User: Which surface of archaeal A-type ATP synthase subunit F does this antibody Fv cover?

Target: MELAVIGKSEFVTGFRLAGISKVYETPDIPATESAVRSVLEDKSVGILVMHNDDIGNLPEVLRKNLNESVQPTVVALGGSGSGSTSLREKIKQAVGVDLWK

Starting Fv: VH: QVQLVQSGAEVKKPGASVKVSCKASGYTFTVGSIHWVRQAPGQGLEWMGYINTYIGQASYHQNFKDRVTMTRDTSISTAYMELSRLRSDDTAVYYCARRDPERLGSFEFAIWGQGTTVTVSS VL: DIVMSQSPSSLSASVGDRVTITCKSSQSLYDSYRKKNELAWYQQKPGKSPKLLIYWASSRESGVPDRFSGSGSGTDFTLTISSLQPEDFATYYCQQYLYGYTFGQGTKLEIK

Structure prediction before any mutation:
Amino acid sequence: MELAVIGKSEFVTGFRLAGISKVYETPDIPATESAVRSVLEDKSVGILVMHNDDIGNLPEVLRKNLNESVQPTVVALGGSGSGSTSLREKIKQAVGVDLWK
Amino acid sequence: QVQLVQSGAEVKKPGASVKVSCKASGYTFTVGSIHWVRQAPGQGLEWMGYINTYIGQASYHQNFKDRVTMTRDTSISTAYMELSRLRSDDTAVYYCARRDPERLGSFEFAIWGQGTTVTVSS
Amino acid sequence: DIVMSQSPSSLSASVGDRVTITCKSSQSLYDSYRKKNELAWYQQKPGKSPKLLIYWASSRESGVPDRFSGSGSGTDFTLTISSLQPEDFATYYCQQYLYGYTFGQGTKLEIK
């Protein structure tokens, strides 16, 4: 089971530096849609990390698919109301292990 | 509609390398993976690996991982499989294949290239 | 590590016959996340690429005649051709796609 991240350069850079290999850098909405579809087709991905804003900009069908997905489990980060909880902590809560250790 | 068109037949000597191309059309090339499968004369089908066309990451079957390289060029919607240090038992038809781009969550190979015959003779 | 075993390795049959081909896997092919058995059947004629017949063990691919049916679950699977036609003489492969990708060794169906 692997972790994948989808997002703009500033969002994904920390994941790449932490050694995450399945990094989908997405400059715009069409690229984000393609990346989401590609991750949903990848059986090795157990966890998908995305920014809330990118999820919110997806077509309704894809948003529903992500919201209902069990494999991968979608971890949505950022946006209003989430500024105090670190990315690392949110992933640890979702999967039960600290992927940076 | 959705097509995978492969490069032409190759004749090689033992020790050489071969690079087979697979050009995709009729769908968004970066969505999904391209798989490679070979079939020796009179034999069954043998899965070799795949390339994730979005991120360019490949995964290889253990039997091939030290001799095969799978790549892609998104600008021309083309995947490649290169097999090095060829032996006579690498003589086979090499296929590229992929899942149906419209059937989410299914991973069987709905779409196949026409095959590329590689002959390795001493 | 998955072993896929087909039986028989070959058979001869006449047009109009009912034909059954079996496929056994060394592990269950049921995907509890997707709630599907991840097994496919392919037909291959000499000189041609494989053609998908059945996916998810029992779902027929578009354009495949309804005389082809798949059944089974877990480790034991069956492809049935209810009334054999001249164009059905080919080699048939099962494939698991839950734990990587593995084909069965094939079953050659010949005209009697």
């Amino acid at each position: 089971m692997e972790l994948a991240v989808i997002g703009k350069s500033e969002f994904v850079t920390g994941f790449r530096l932490a050694g995450i290999s399945k990094v989908y850098e997405t400059p715009d909405i069409p690229a984000t849609e393609s990346a989401v579809r590609s991750v949903l087709e990848d059986k090795s991905v157990g966890i998908l990390v995305m920014h809330n804003d990118d999820i919110g900009n997806l077509p309704e069908v894809l948003r529903k698919n992500l919201n209902e997905s069990v494999q991968p489990t979608v971890v949505a980060l950022g946006g209003s109301g989430s500024g105090s909880t670190s990315l690392r902590e949110k992933i640890k809560q979702a999967v039960g292990v600290d992927l940076w250790k | 509609q959705v097509q995978l068109v492969q490069s032409g037949a190759e004749v090689k000597k033992p020790g050489a390398s071969v690079k087979v191309s697979c050009k995709a059309s009729g769908y968004t090339f970066t969505v999904g993976s391209i798989h490679w499968v070979r079939q020796a004369p009179g034999q069954g089908l043998e899965w070799m690996g795949y390339i994730n066309t979005y991120i360019g990451q490949a995964s290889y079957h253990q039997n091939f991982k030290d001799r095969v390289t799978m790549t892609r060029d998104t600008s021309i919607s083309t995947a490649y499989m290169e097999l090095s240090r060829l032996r006579s038992d690498d003589t086979a038809v090499y296929y590229c294949a992929r899942r149906d781009p419209e059937r989410l969550g299914s991973f069987e190979f709905a779409i196949w290239g026409q095959g590329t015959t590689v002959t390795v003779s001493s | 590590d998955i072993v896929m075993s087909q039986s028989p390795s070959s058979l001869s049959a006449s047009v109009g016959d009912r034909v059954t081909i079996t496929c056994k896997s060394s592990q269950s092919l049921y995907d509890s996340y997707r709630k599907k058995n991840e097994l496919a059947w392919y037909q291959q004629k000499p000189g041609k690429s494989p053609k998908l017949l059945i996916y998810w063990a029992s779902s027929r691919e578009s354009g495949v005649p309804d005389r082809f049916s798949g059944s089974g679950s877990g480790t034991d699977f069956t492809l049935t051709i209810s009334s054999l036609q001249p164009e059905d003489f080919a080699t048939y492969y099962c494939q698991q796609y839950l734990y990587g990708y593995t084909f069965g060794q094939g079953t050659k169906l010949e005209i009697k």

Advisor: The modelled site spans a short strand, parts of two helices and nearby loops. All structures and outcomes here are computed rather than measured, so real binding may differ. H: and L: mark the binder's heavy and light chains, and target residues have no prefix. Numbering is sequential along each chain. The baseline is the best design so far.

User: Suppose H:Asn52Leu/H:Tyr54Leu/H:Ile55Leu were present in CDR-H2. Would the Fv be expected to become a poorer binder?

Advisor: The starting Fv has no reliable pose, so its contacts are unknown. Yes, the variant is predicted to be poorer. It cannot be placed either, leaving the cause open.

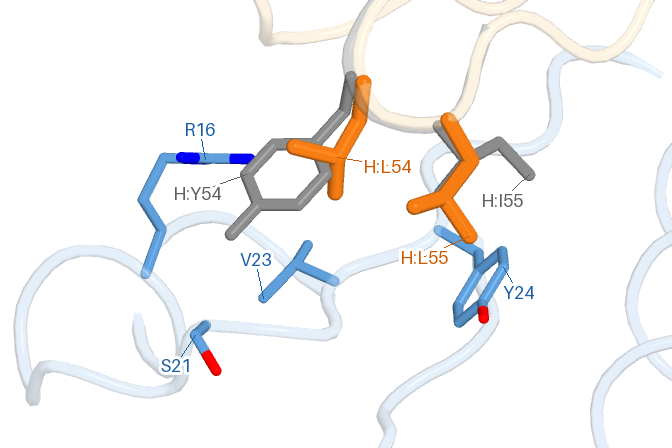
H:Tyr54Leu/H:Ile55Leu near Arg16, Ser21, Val23 and Tyr24, with the old binder overlaid on the new pose, old side chains gray, new ones orange and target residues blue. In every panel, a dashed line is a polar contact in that particular model; the text counts only contacts that most of the models share.

User: Evaluate H:Ile55Trp/H:Arg99Thr/L:Leu98Ser: better, worse or equivalent?

Advisor: These positions, in CDR-H2, CDR-H3 and CDR-L3, have no established partners. The prediction is a worse binder. With the pose still uncertain, the effects of added bulk, lost charge and added polarity cannot be separated.

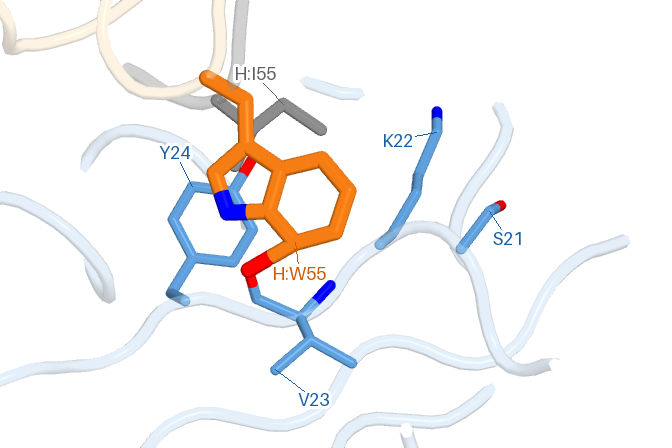
H:Ile55Trp beside Ser21, Lys22, Val23 and Tyr24.

User: What is the net effect of L:Arg34Ser?

Advisor: What this CDR-L1 arginine touches is unresolved. A net loss in binding is predicted. Serine gives up reach and positive charge, but no dependable contacts show whether either matters.

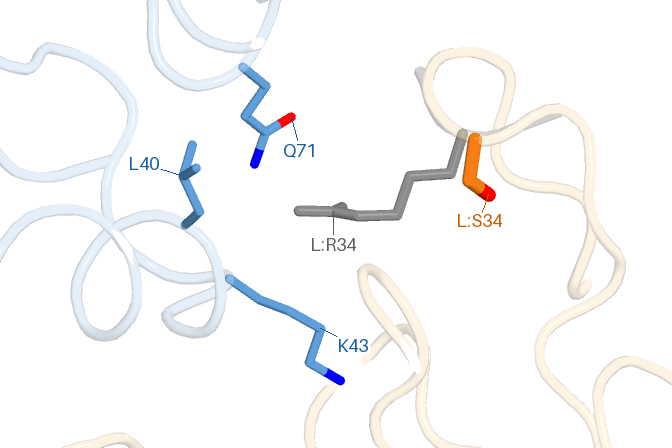
L:Arg34Ser with Leu40, Lys43 and Gln71.

User: Is H:Ile55Gly/H:Gln57Ser/H:Phe107Tyr predicted to disrupt association?

Advisor: The original CDR-H2 and CDR-H3 residues have no assignable contacts. Yes, association is expected to suffer. Two side chains shrink and a ring gains a hydroxyl, with no trustworthy pose to explain the result.

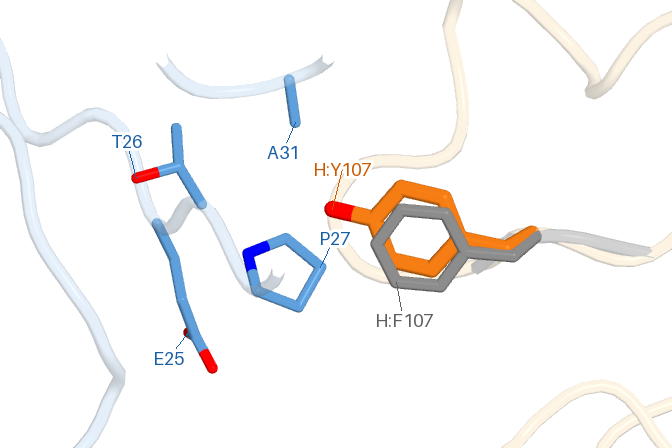
H:Phe107Tyr near Glu25, Thr26, Pro27 and Ala31, with the old binder overlaid on the new pose.

User: True or false: the H:Asn52Asp variant is predicted to bind less tightly than the baseline.

Advisor: The asparagine's partners are likewise uncertain. True, predicted binding is weaker, so the start remains the baseline. The pose stays unsettled, but since size hardly changes, the added charge or lost hydrogen-bond donor may be responsible.

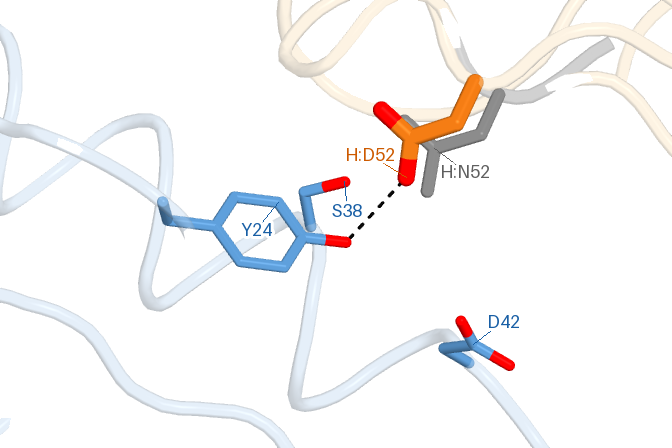
H:Asn52Asp with Tyr24, Ser38 and Asp42.

User: Suppose L:Leu98Asp were present. Would modelled binding be poorer?

Advisor: This CDR-L3 leucine has no defined contact. No, predicted binding improves, and the mutation carries forward. The Fv now has a clear pose, in which L:Asp98 forms a salt bridge and a backbone hydrogen bond with Lys43. Pairing opposite charges plausibly helps locate the loop.

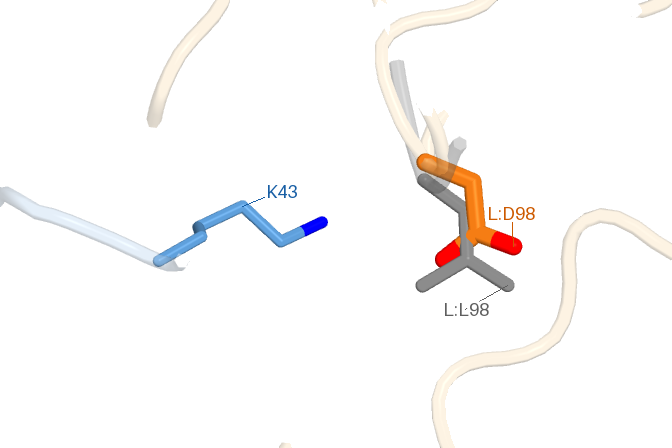
L:Leu98Asp beside Lys43.

User: Is H:Tyr54Ala/H:Phe107Trp/L:Asp98Leu better, worse or equivalent?

Advisor: H:Tyr54 rests against Tyr24, Ser34 and Ala35 and hydrogen-bonds to the Glu25 backbone. H:Phe107 lies against Glu41 and Lys43, and L:Asp98 pairs with Lys43. The variant is predicted to be far worse, and the defined pose disappears. Undoing the previous gain probably contributes, though this trial cannot apportion the loss.

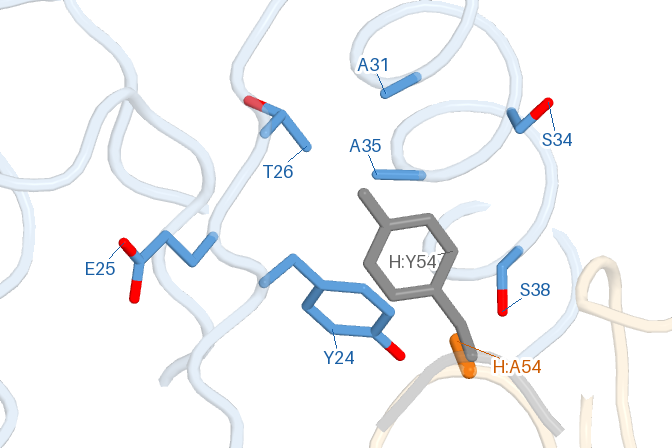
H:Tyr54Ala with Tyr24, Glu25, Ser34 and Ala35.

User: What net effect does H:Gly32Ile have?

Advisor: This CDR-H1 glycine just grazes Ser38 and Glu41. A large loss in binding is predicted, with no reliable placement remaining. A branched side chain probably lacks room here, or disfavors a backbone shape that glycine allows.

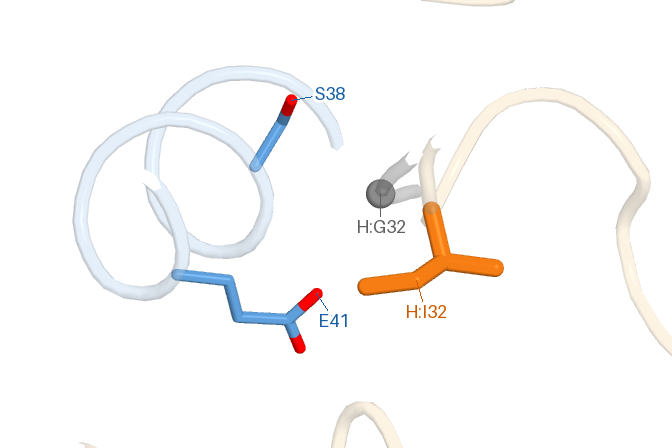
H:Gly32Ile near Ser38 and Glu41, with the variant overlaid on the earlier design's pose.

User: Is H:Phe107Tyr alone expected to disrupt association?

Advisor: The phenylalanine sits against Glu41 and Lys43. Yes, modelled association weakens. Tyrosine keeps that packing and adds a hydrogen bond to the Leu40 backbone, so the contacts do not explain the loss. Stripping water from the hydroxyl may cost more than the bond returns.

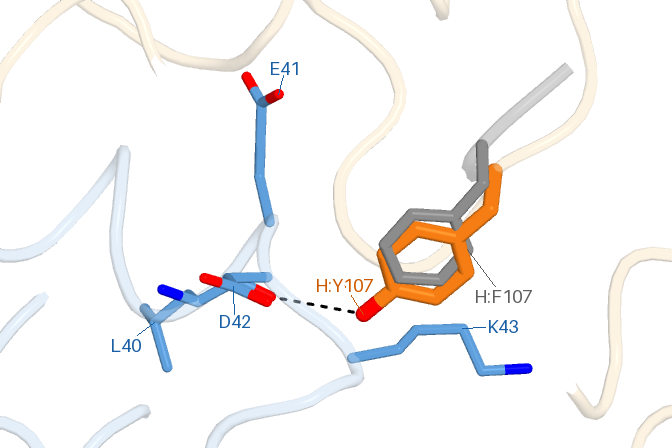
H:Phe107Tyr with Leu40, Glu41, Asp42 and Lys43.

User: True or false: H:Ser33Leu/H:Tyr54Phe/L:Tyr33Asn loosens modelled binding.

Advisor: H:Ser33, in CDR-H1, has no lasting contact. H:Tyr54 meets Tyr24, Ser34, Ala35 and the Glu25 backbone, while L:Tyr33, in CDR-L1, covers Val70 and Gln71. False; predicted binding is far tighter, and all three mutations join the baseline.

H:Leu33 brushes Glu41, and H:Phe54 keeps the ring's packing without the Glu25 bond. L:Asn33 retains its neighbors and hydrogen-bonds to Gln71, while the H:Gly32 backbone gains a bond to Ser38. Better seating of CDR-H1 or CDR-L1 may be the reason, but no mutation is isolated here.

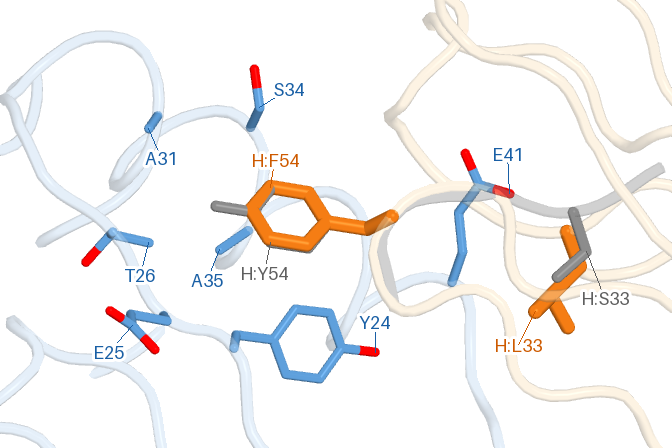
H:Tyr54Phe/H:Ser33Leu with Tyr24, Glu25, Ser34, Ala35 and Glu41.

User: Suppose H:Phe54Tyr restored the hydroxyl. Would the prediction be a poorer binder?

Advisor: H:Phe54 nestles against Tyr24, Ser34 and Ala35. No, the variant is predicted to be about as good, and phenylalanine stays. The Glu25 bond returns and the H:Thr30 backbone bonds to Ser38, without net benefit. The shared ring seems to matter more than the hydroxyl, suggesting that the previous gain comes from one or both of the other mutations.

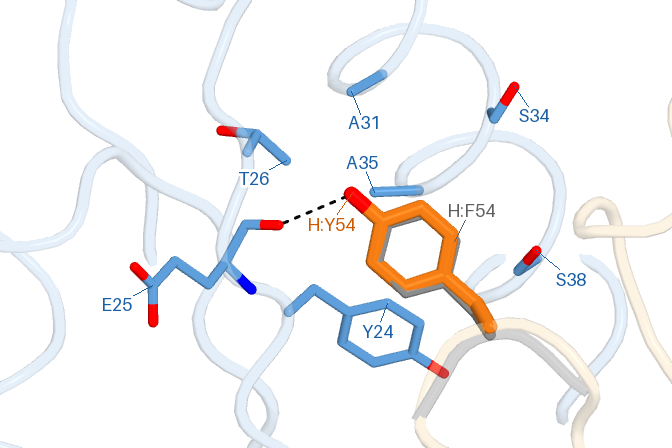
H:Phe54Tyr with Tyr24, Glu25, Ser34, Ala35 and Ser38.

User: Evaluate L:Asp98Glu: better, worse or equivalent?

Advisor: The aspartate forms a salt bridge with Lys43. Predicted binding is equivalent, so aspartate stays. Glutamate makes the same bridge, suggesting that charge matters more than length here.

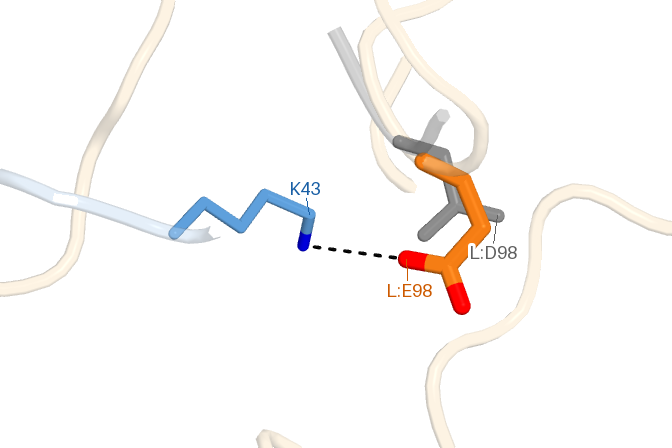
L:Asp98Glu beside Lys43.

User: What is the net effect of adding H:Arg99Pro to the baseline?

Advisor: This CDR-H3 arginine lies against Glu41 and forms a salt bridge with it. A net gain in binding is predicted, and proline is kept. It still touches Glu41, without the bridge. Elsewhere, H:Leu104 gains packing against Arg37 and Leu62, and the H:Thr30 backbone bonds to Ser38. Proline's restricted backbone may favor a loop shape that fits well enough to outweigh the lost charge pair.

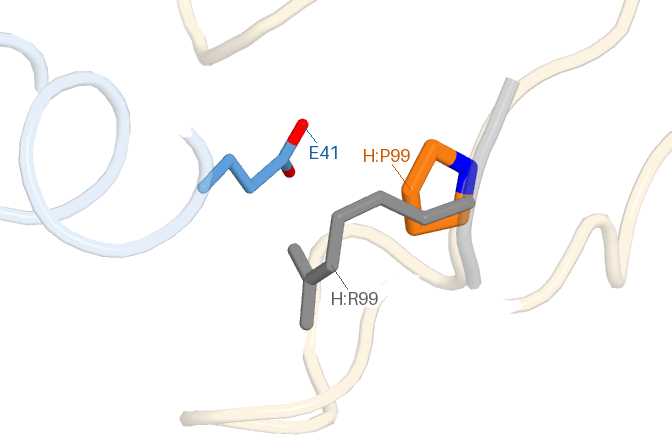
H:Arg99Pro beside Glu41.

User: Does H:Asn52Phe disrupt modelled association?

Advisor: The asparagine hydrogen-bonds to Tyr24. Yes, predicted association is severely weakened. Phenylalanine loses that bond and leans on Glu41 and Asp42. H:Phe54 picks up Thr26, H:Gln57 trades its bond to the Ser21 backbone for packing against Lys22, and L:Gly100 loses its backbone bond to Lys43. The bulky ring probably shifts the Fv. Since aspartate also fares worse, this position appears to suit a small, neutral, polar side chain.

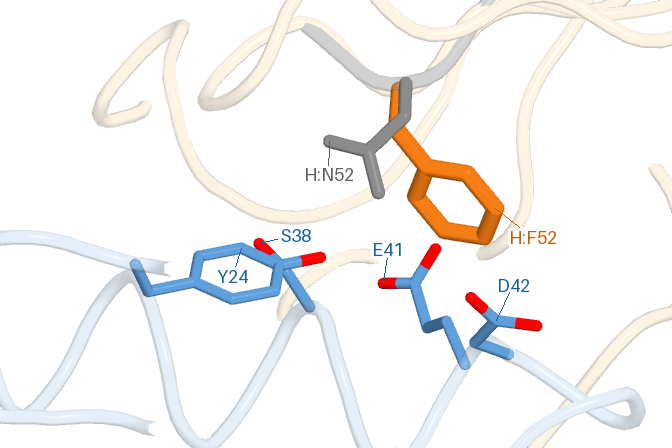
H:Asn52Phe with Tyr24, Ser38, Glu41 and Asp42.

User: True or false: H:Pro101Tyr/L:Arg34Thr/L:Tyr99Phe is expected to bind less tightly than the baseline.

Advisor: H:Pro101, in CDR-H3, skims Arg37 and Glu41. L:Arg34 lies along Gln71 and bonds to its backbone, and L:Tyr99, in CDR-L3, lightly touches Lys43. True, weaker binding is predicted.

H:Tyr101 gains packing and a backbone hydrogen bond with Arg37, H:Gln57 settles against Ser21, and L:Asp31 forms a salt bridge with Lys43. However, neither L:Thr34 nor L:Phe99 holds a contact, and the L:Gly100 bond to Lys43 disappears. Losing the arginine may contribute, consistent with L:Arg34Ser, but the mutations are not separated.

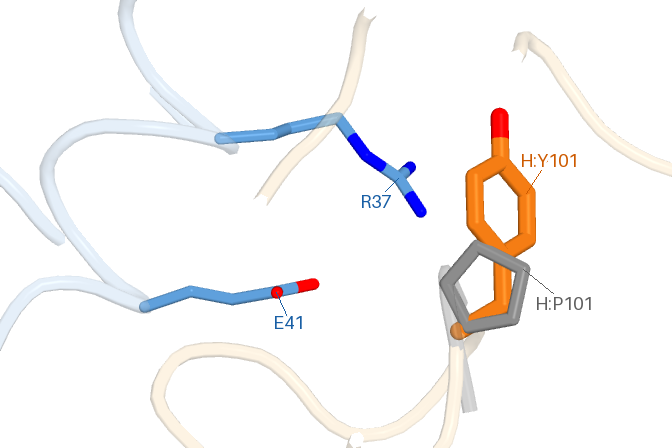
H:Pro101Tyr with Arg37 and Glu41.

User: Which design is best overall, and what does this target want?

Advisor: The best carries H:Ser33Leu/H:Tyr54Phe/H:Arg99Pro/L:Tyr33Asn/L:Leu98Asp. It has a confidently modelled interface and is predicted to bind far better than the start.

Best Fv: VH: QVQLVQSGAEVKKPGASVKVSCKASGYTFTVGLIHWVRQAPGQGLEWMGYINTFIGQASYHQNFKDRVTMTRDTSISTAYMELSRLRSDDTAVYYCARPDPERLGSFEFAIWGQGTTVTVSS VL: DIVMSQSPSSLSASVGDRVTITCKSSQSLYDSNRKKNELAWYQQKPGKSPKLLIYWASSRESGVPDRFSGSGSGTDFTLTISSLQPEDFATYYCQQYDYGYTFGQGTKLEIK

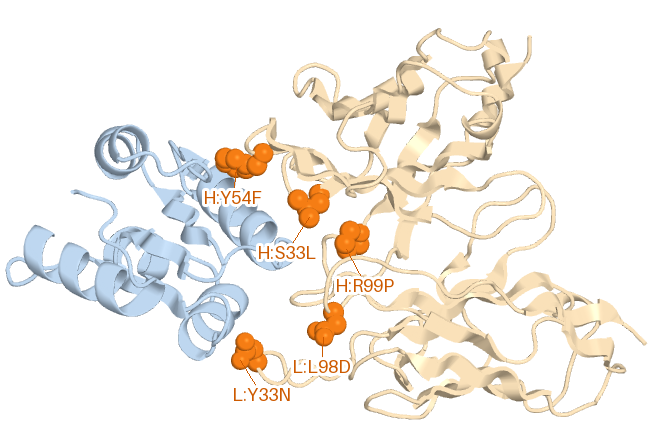
The whole final complex, with the target pale blue, the binder pale orange and side chains that differ from the start as orange spheres.

Around Tyr24, the predictions favor a small amide at H:Asn52 and an aromatic ring, phenylalanine or tyrosine, at H:54, with H:Ile55 packing alongside. Along the neighboring helix, they favor a close approach by CDR-H1, where the H:Thr30 and H:Gly32 backbones bond to Ser38 and that of H:Leu33 to Glu41. Glu41 also pairs with H:Arg98 and touches H:Pro99 and H:Phe107, while nonpolar H:Leu104 reaches Arg37, Leu62 and Asn65.

Lys43 takes backbone bonds from L:Tyr97 and L:Gly100. An acidic residue is favored at L:98, although its salt bridge is not among the final modelled contacts. Gln71 suits the hydrogen-bonding side chains of L:Asn33 and L:Arg34.

The predictions argue against bulk at H:32, an acid or large ring at H:52, a hydroxyl on H:Phe107 and shortening L:Arg34. They also caution against judging a mutation by an added hydrogen bond alone.